Q: The target is a rhodanese domain-containing protein from Bacteroidota, possibly just one domain of it: MPDIFKNHGIQTHGILSLSPRETCELVKQGAYLIDLRDTDFSDYKAFDVVNVISLPIGVFDEHADKLDPENYYILADSSGLKSRLFAEKLREKGFGHVSSMSGGFVEWERDGMPVRVDVNERLSGSCACQLKPRERGRSEK

The starting binder is a nanobody: QVQLVESGGGLVQVGGSLRLSCVVSGSDLFFGLMGWYRQAPGKRREMVADITSSGSARYAGSVKGRFTISRDNAKKTSYLQMNNVKPEDTGVYYCRLRAFGGYWGQGTQVTVSS

How does it sit?

A: The structures and binding outcomes here are all predictions, with no measurements behind them. Numbering is sequential along each chain, without an antibody scheme.

In CDR1, L29 rests on target V59 and H63, and F31 on target T39, S54, P56 and V59. In CDR2, D50 and R58 form salt bridges with target R116 and D48, respectively. In CDR3, R98 and F100 pair their backbones with target S54, a strand residue.

Q: What do F31L and R98K do to affinity for the target?

A: They reduce predicted affinity. Binder F31 covers the patch around target P56, while R98 hydrogen-bonds to the backbone of target V49. Leucine loses the ring and lysine offers fewer hydrogen-bonding options, but with no reliable pose, neither swap can be singled out.

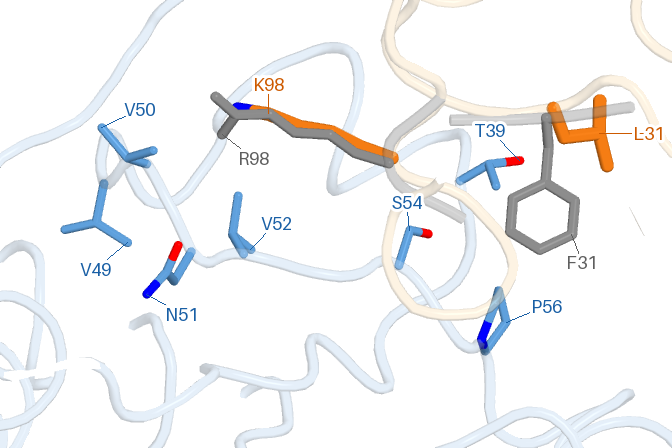
R98K and F31L overlaid on the earlier pose near target T39, V49, V52 and P56, with old side chains gray, new ones orange and target residues blue. Here and below, any dashes link polar atoms that lie close in one sampled model; the discussion ignores those that don't recur across predictions.

Q: Do R58T and G101F make it bind better?

A: No, it is predicted to bind worse, and its placement is uncertain. Threonine cannot keep the salt bridge to target D48. Binder G101 only grazes target I53, K66 and L67, and a ring may not fit there.

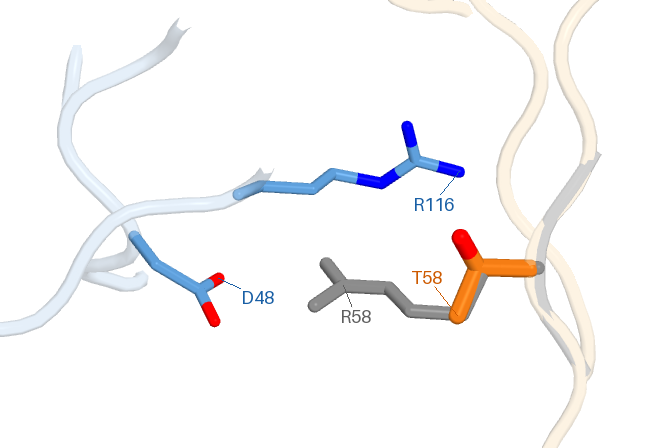
R58T overlaid on the earlier pose, with target D48 and R116.

Q: Do R58L and R98W make the association less stable?

A: Yes, the modelled association is less stable. Hydrophobic residues replace the arginines that bond to target D48 and V49. Losing those polar links may matter, though no dependable pose shows what happens instead.

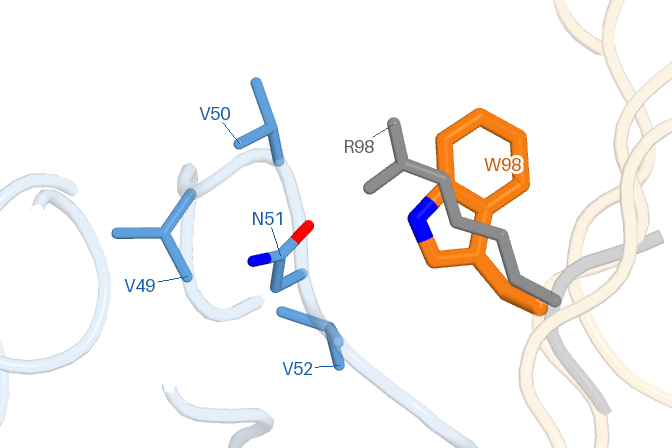
R98W beside target V49, V50, N51 and V52.

Q: Briefly: L29V with S53H, and binding?

A: Essentially no predicted effect, so the start remains the incumbent, the best design so far. The shorter V29 loses leucine's hold on target V59 and H63, and H53 only brushes target D43, as serine does. Binder T52 trades contact with target D43 for a hydrogen bond to D118, which may offset the loss.

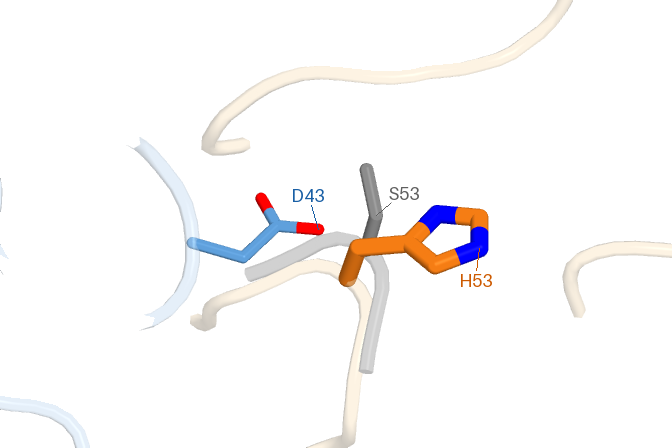
S53H beside target D43.

Q: What do D50P and Y103G do to affinity?

A: They lower computed affinity, and no trustworthy pose emerges. Proline removes the salt bridge to target R116 and may distort the binder's strand. Binder Y103 hardly meets target K66, but glycine there could loosen CDR3.

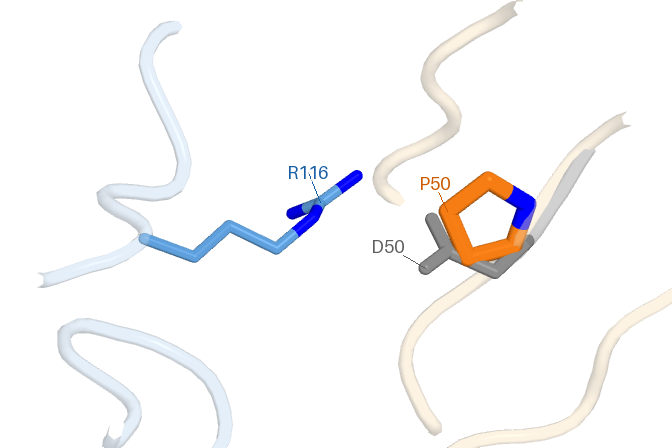
D50P overlaid on the earlier pose, with target R116.

Q: Does binding improve with A57E and G101Q?

A: No, it is expected to worsen. Binder A57 skims target R116, and G101 skims target I53, K66 and L67. Such faint contacts do not explain the result, and the new design cannot be placed reliably.

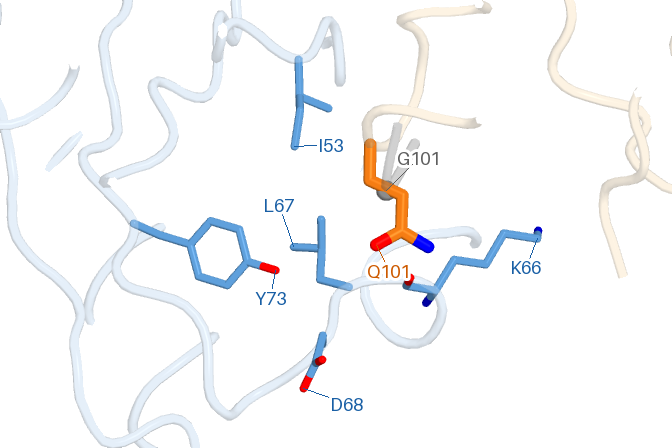
G101Q overlaid on the earlier pose, among target I53, K66, L67, D68 and Y73.

Q: Do S53R and R98L destabilize the complex?

A: No, it is predicted to be more stable, and this design becomes the incumbent. Where serine scarcely reaches target D43, R53 forms a salt bridge with it and hydrogen-bonds to target T39. A long, positive side chain seems to suit this acidic spot.

L98 gives up the hydrogen bond to target V49 but keeps the backbone pairing with target S54. Elsewhere, the hydrogen bond from binder S56 to target D118 goes, and one from binder T52 appears. Either swap could contribute to the gain.

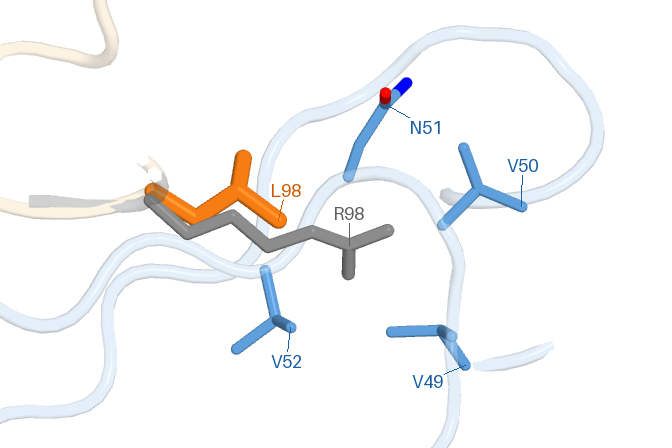
R98L beside target V49, V50, N51 and V52.

Q: S54T with R58A, and binding?

A: They sharply impair predicted binding, leaving no credible pose. Binder S54 hydrogen-bonds to target D118 and E121, where threonine's extra methyl might crowd it. Alanine also removes R58's salt bridge to target D48.

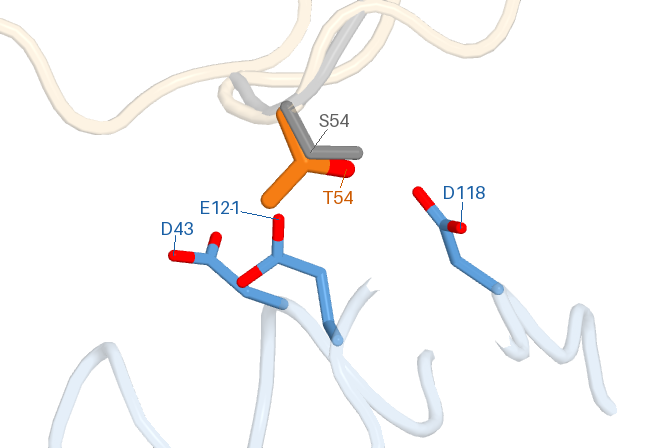
Binder S54T overlaid on the earlier pose, with target D43, D118 and E121.

Q: What happens to affinity with R58S and G102D?

A: Predicted affinity rises greatly, and both swaps join the incumbent. S58 forfeits the salt bridge to target D48 but removes a positive charge beside target R116, plausibly easing repulsion. Whereas G102 just grazes target I53, D102 lies against target Y32 and hydrogen-bonds to it.

The pose shifts too: binder S54 bonds to the backbone of target D43, binder S56 meets target R116, and F31 leaves target T39 and P56. Designs with threonine, leucine or alanine at binder position 58 lose ground alongside other swaps, so removing that charge is no guarantee.

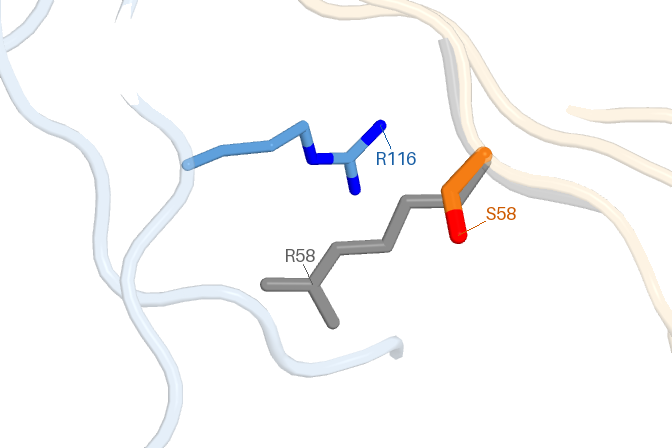
R58S beside target R116, with the old binder overlaid on the new pose.

Q: Do R53S and D102G make it bind better?

A: No, modelled binding is far worse, with no clear placement. These reversions remove the salt bridge to target D43 and the hydrogen bond to target Y32, suggesting that at least one is an important anchor.

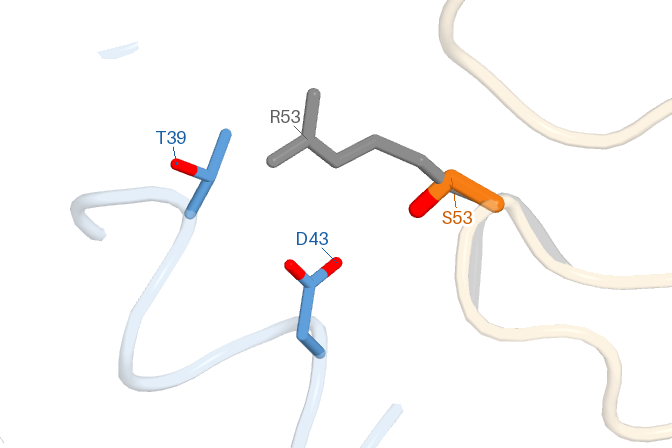
R53S overlaid on the earlier pose, with target T39 and D43.

Q: Is the association less stable with G55R and D102F?

A: Yes, it is predicted to be much less stable, and the pose is unreliable. Phenylalanine cannot reproduce D102's hydrogen bond to target Y32. Binder G55 has no lasting target contact, but its flexibility might help CDR2 turn.

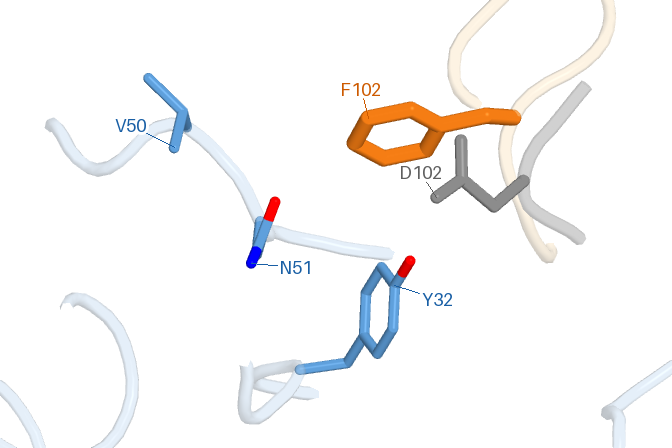
D102F near target Y32, V50 and N51.

Q: In short: L33F with L98V, and binding?

A: They badly impair computed binding. Binder residue 33 moves from target V50 to A46, V52 and R116, while binder residue 98 moves from target Y32 and N51 to I53. F100 also loses target V59. The ring may be too bulky or valine too short, though the contacts do not settle it. Touching more residues need not mean fitting better.

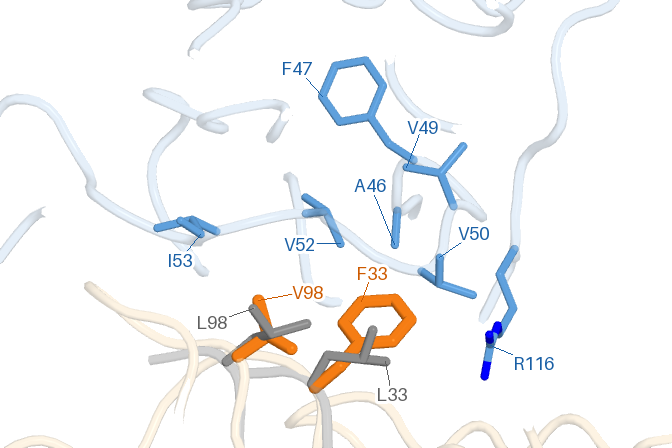
L98V and L33F among target A46, V50, V52, I53 and R116.

Q: How do R53N and F100V affect affinity?

A: They reduce expected affinity. Shorter, neutral N53 loses target T39 and the salt bridge to D43. F100 spans target L55, V59, H63 and K66, whereas valine reaches only K66 and L67. Lost charge pairing and reduced coverage could both contribute.

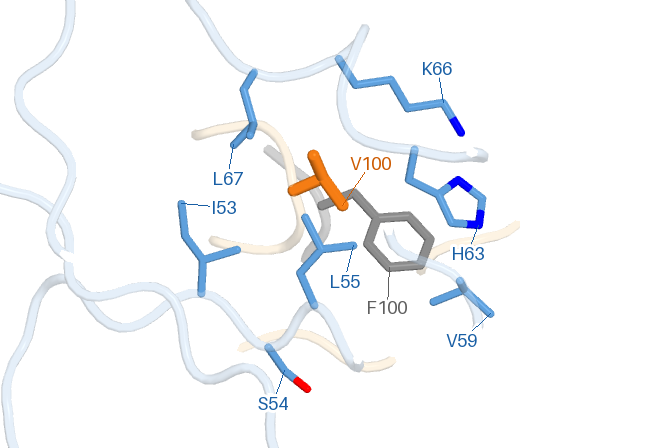
F100V near target L55, V59, H63, K66 and L67.

Q: Do T52V and R53Y strengthen binding?

A: No, predicted binding weakens. V52 rests on target R116 just as threonine does. Y53 still touches target D43 but cannot form a salt bridge, and binder S54 loses its hydrogen bond to target D118. F31 regains target T39 and P56, apparently without making up for those polar losses.

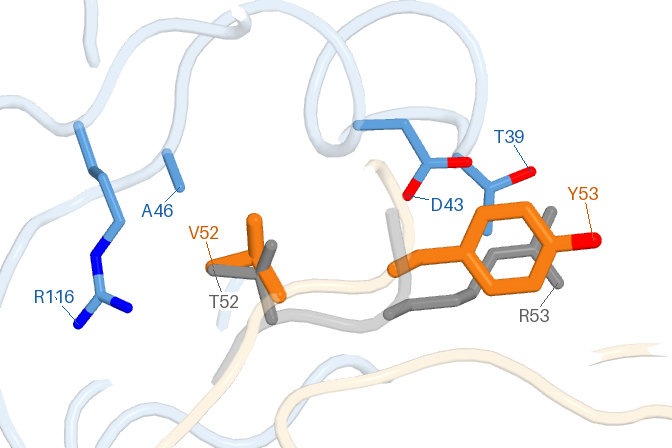
R53Y and T52V with target T39, D43, A46 and R116.

Q: Do A99S and F100K make the complex less stable?

A: Yes, computed stability falls steeply, and no convincing pose remains. Binder A99 has only glancing contact with target I53 and S54. Lysine replaces F100's broad ring with a positive charge near target K66, a plausible cause, although the swaps are not separated.

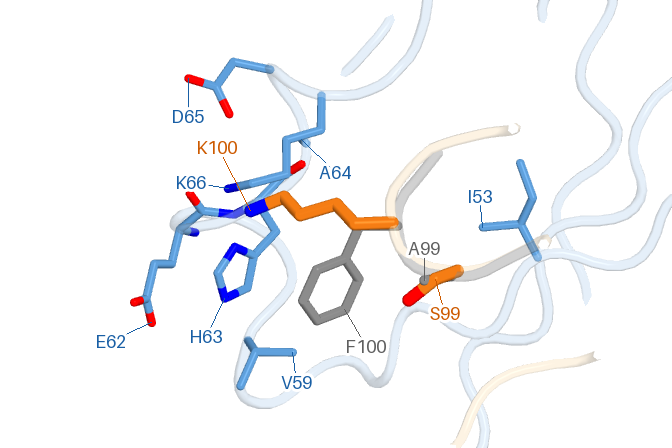
F100K and A99S overlaid on the earlier pose, near target I53, V59, H63 and K66.

Q: F31I with Y103F, and binding?

A: They improve predicted binding, making this the incumbent. F31 touches only target S54 in the shifted pose, while branched I31 also reaches T39 and P56. Without tyrosine's hydroxyl, F103 settles against target K66, as does binder V2. Binder S58 gains a hydrogen bond to target R116, and L98 recovers its backbone pairing with target S54, though F100 loses target V59. Closer nonpolar fit at either swapped position may explain the gain.

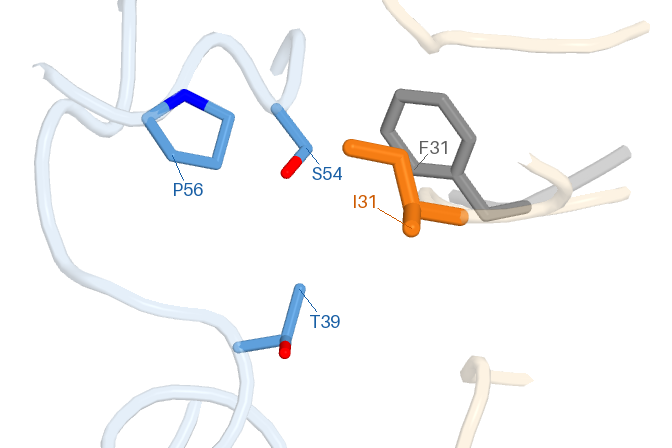
F31I with target T39, S54 and P56.

Q: Which design is best overall?

A: This incumbent, which carries F31I, S53R, R58S, R98L, G102D and Y103F and is predicted to bind far better than the start: QVQLVESGGGLVQVGGSLRLSCVVSGSDLFIGLMGWYRQAPGKRREMVADITRSGSASYAGSVKGRFTISRDNAKKTSYLQMNNVKPEDTGVYYCRLLAFGDFWGQGTQVTVSS

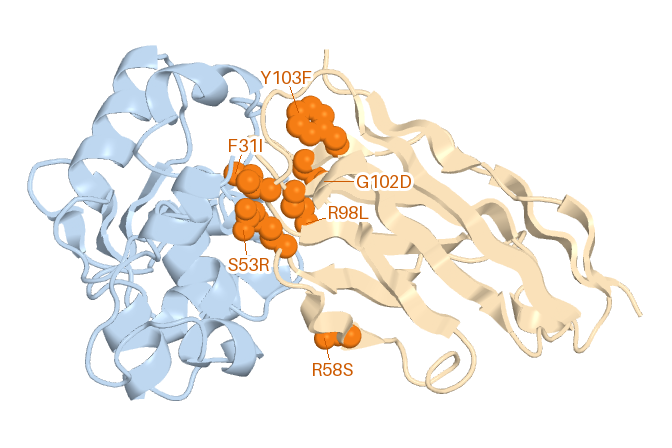
The whole final complex, with the target pale blue, the binder pale orange and side chains that differ from the start as orange spheres.

Q: What does this target want from a binder?

A: The predictions favor a polar CDR2 with matched charges: arginine at 53 for target D43, aspartate at 50 and serine at 58 for target R116, and a small hydrogen-bonding serine at 54 among target D43, D118 and E121.

In CDR3, they favor backbone pairing with target S54, surrounded by nonpolar packing: leucine at 98 against target Y32, V52 and I53, phenylalanine at 100 over target L55, H63 and K66, and another at 103 against target K66. Aspartate at 102 adds a hydrogen bond to target Y32, and in CDR1, isoleucine at 31 covers target T39, S54 and P56.

They disfavor designs that drop the charge at binder positions 50, 53 or 102, replace the ring at 100 with something small or positive, or enlarge G101. Because the swaps come in pairs, each single-position preference remains an inference.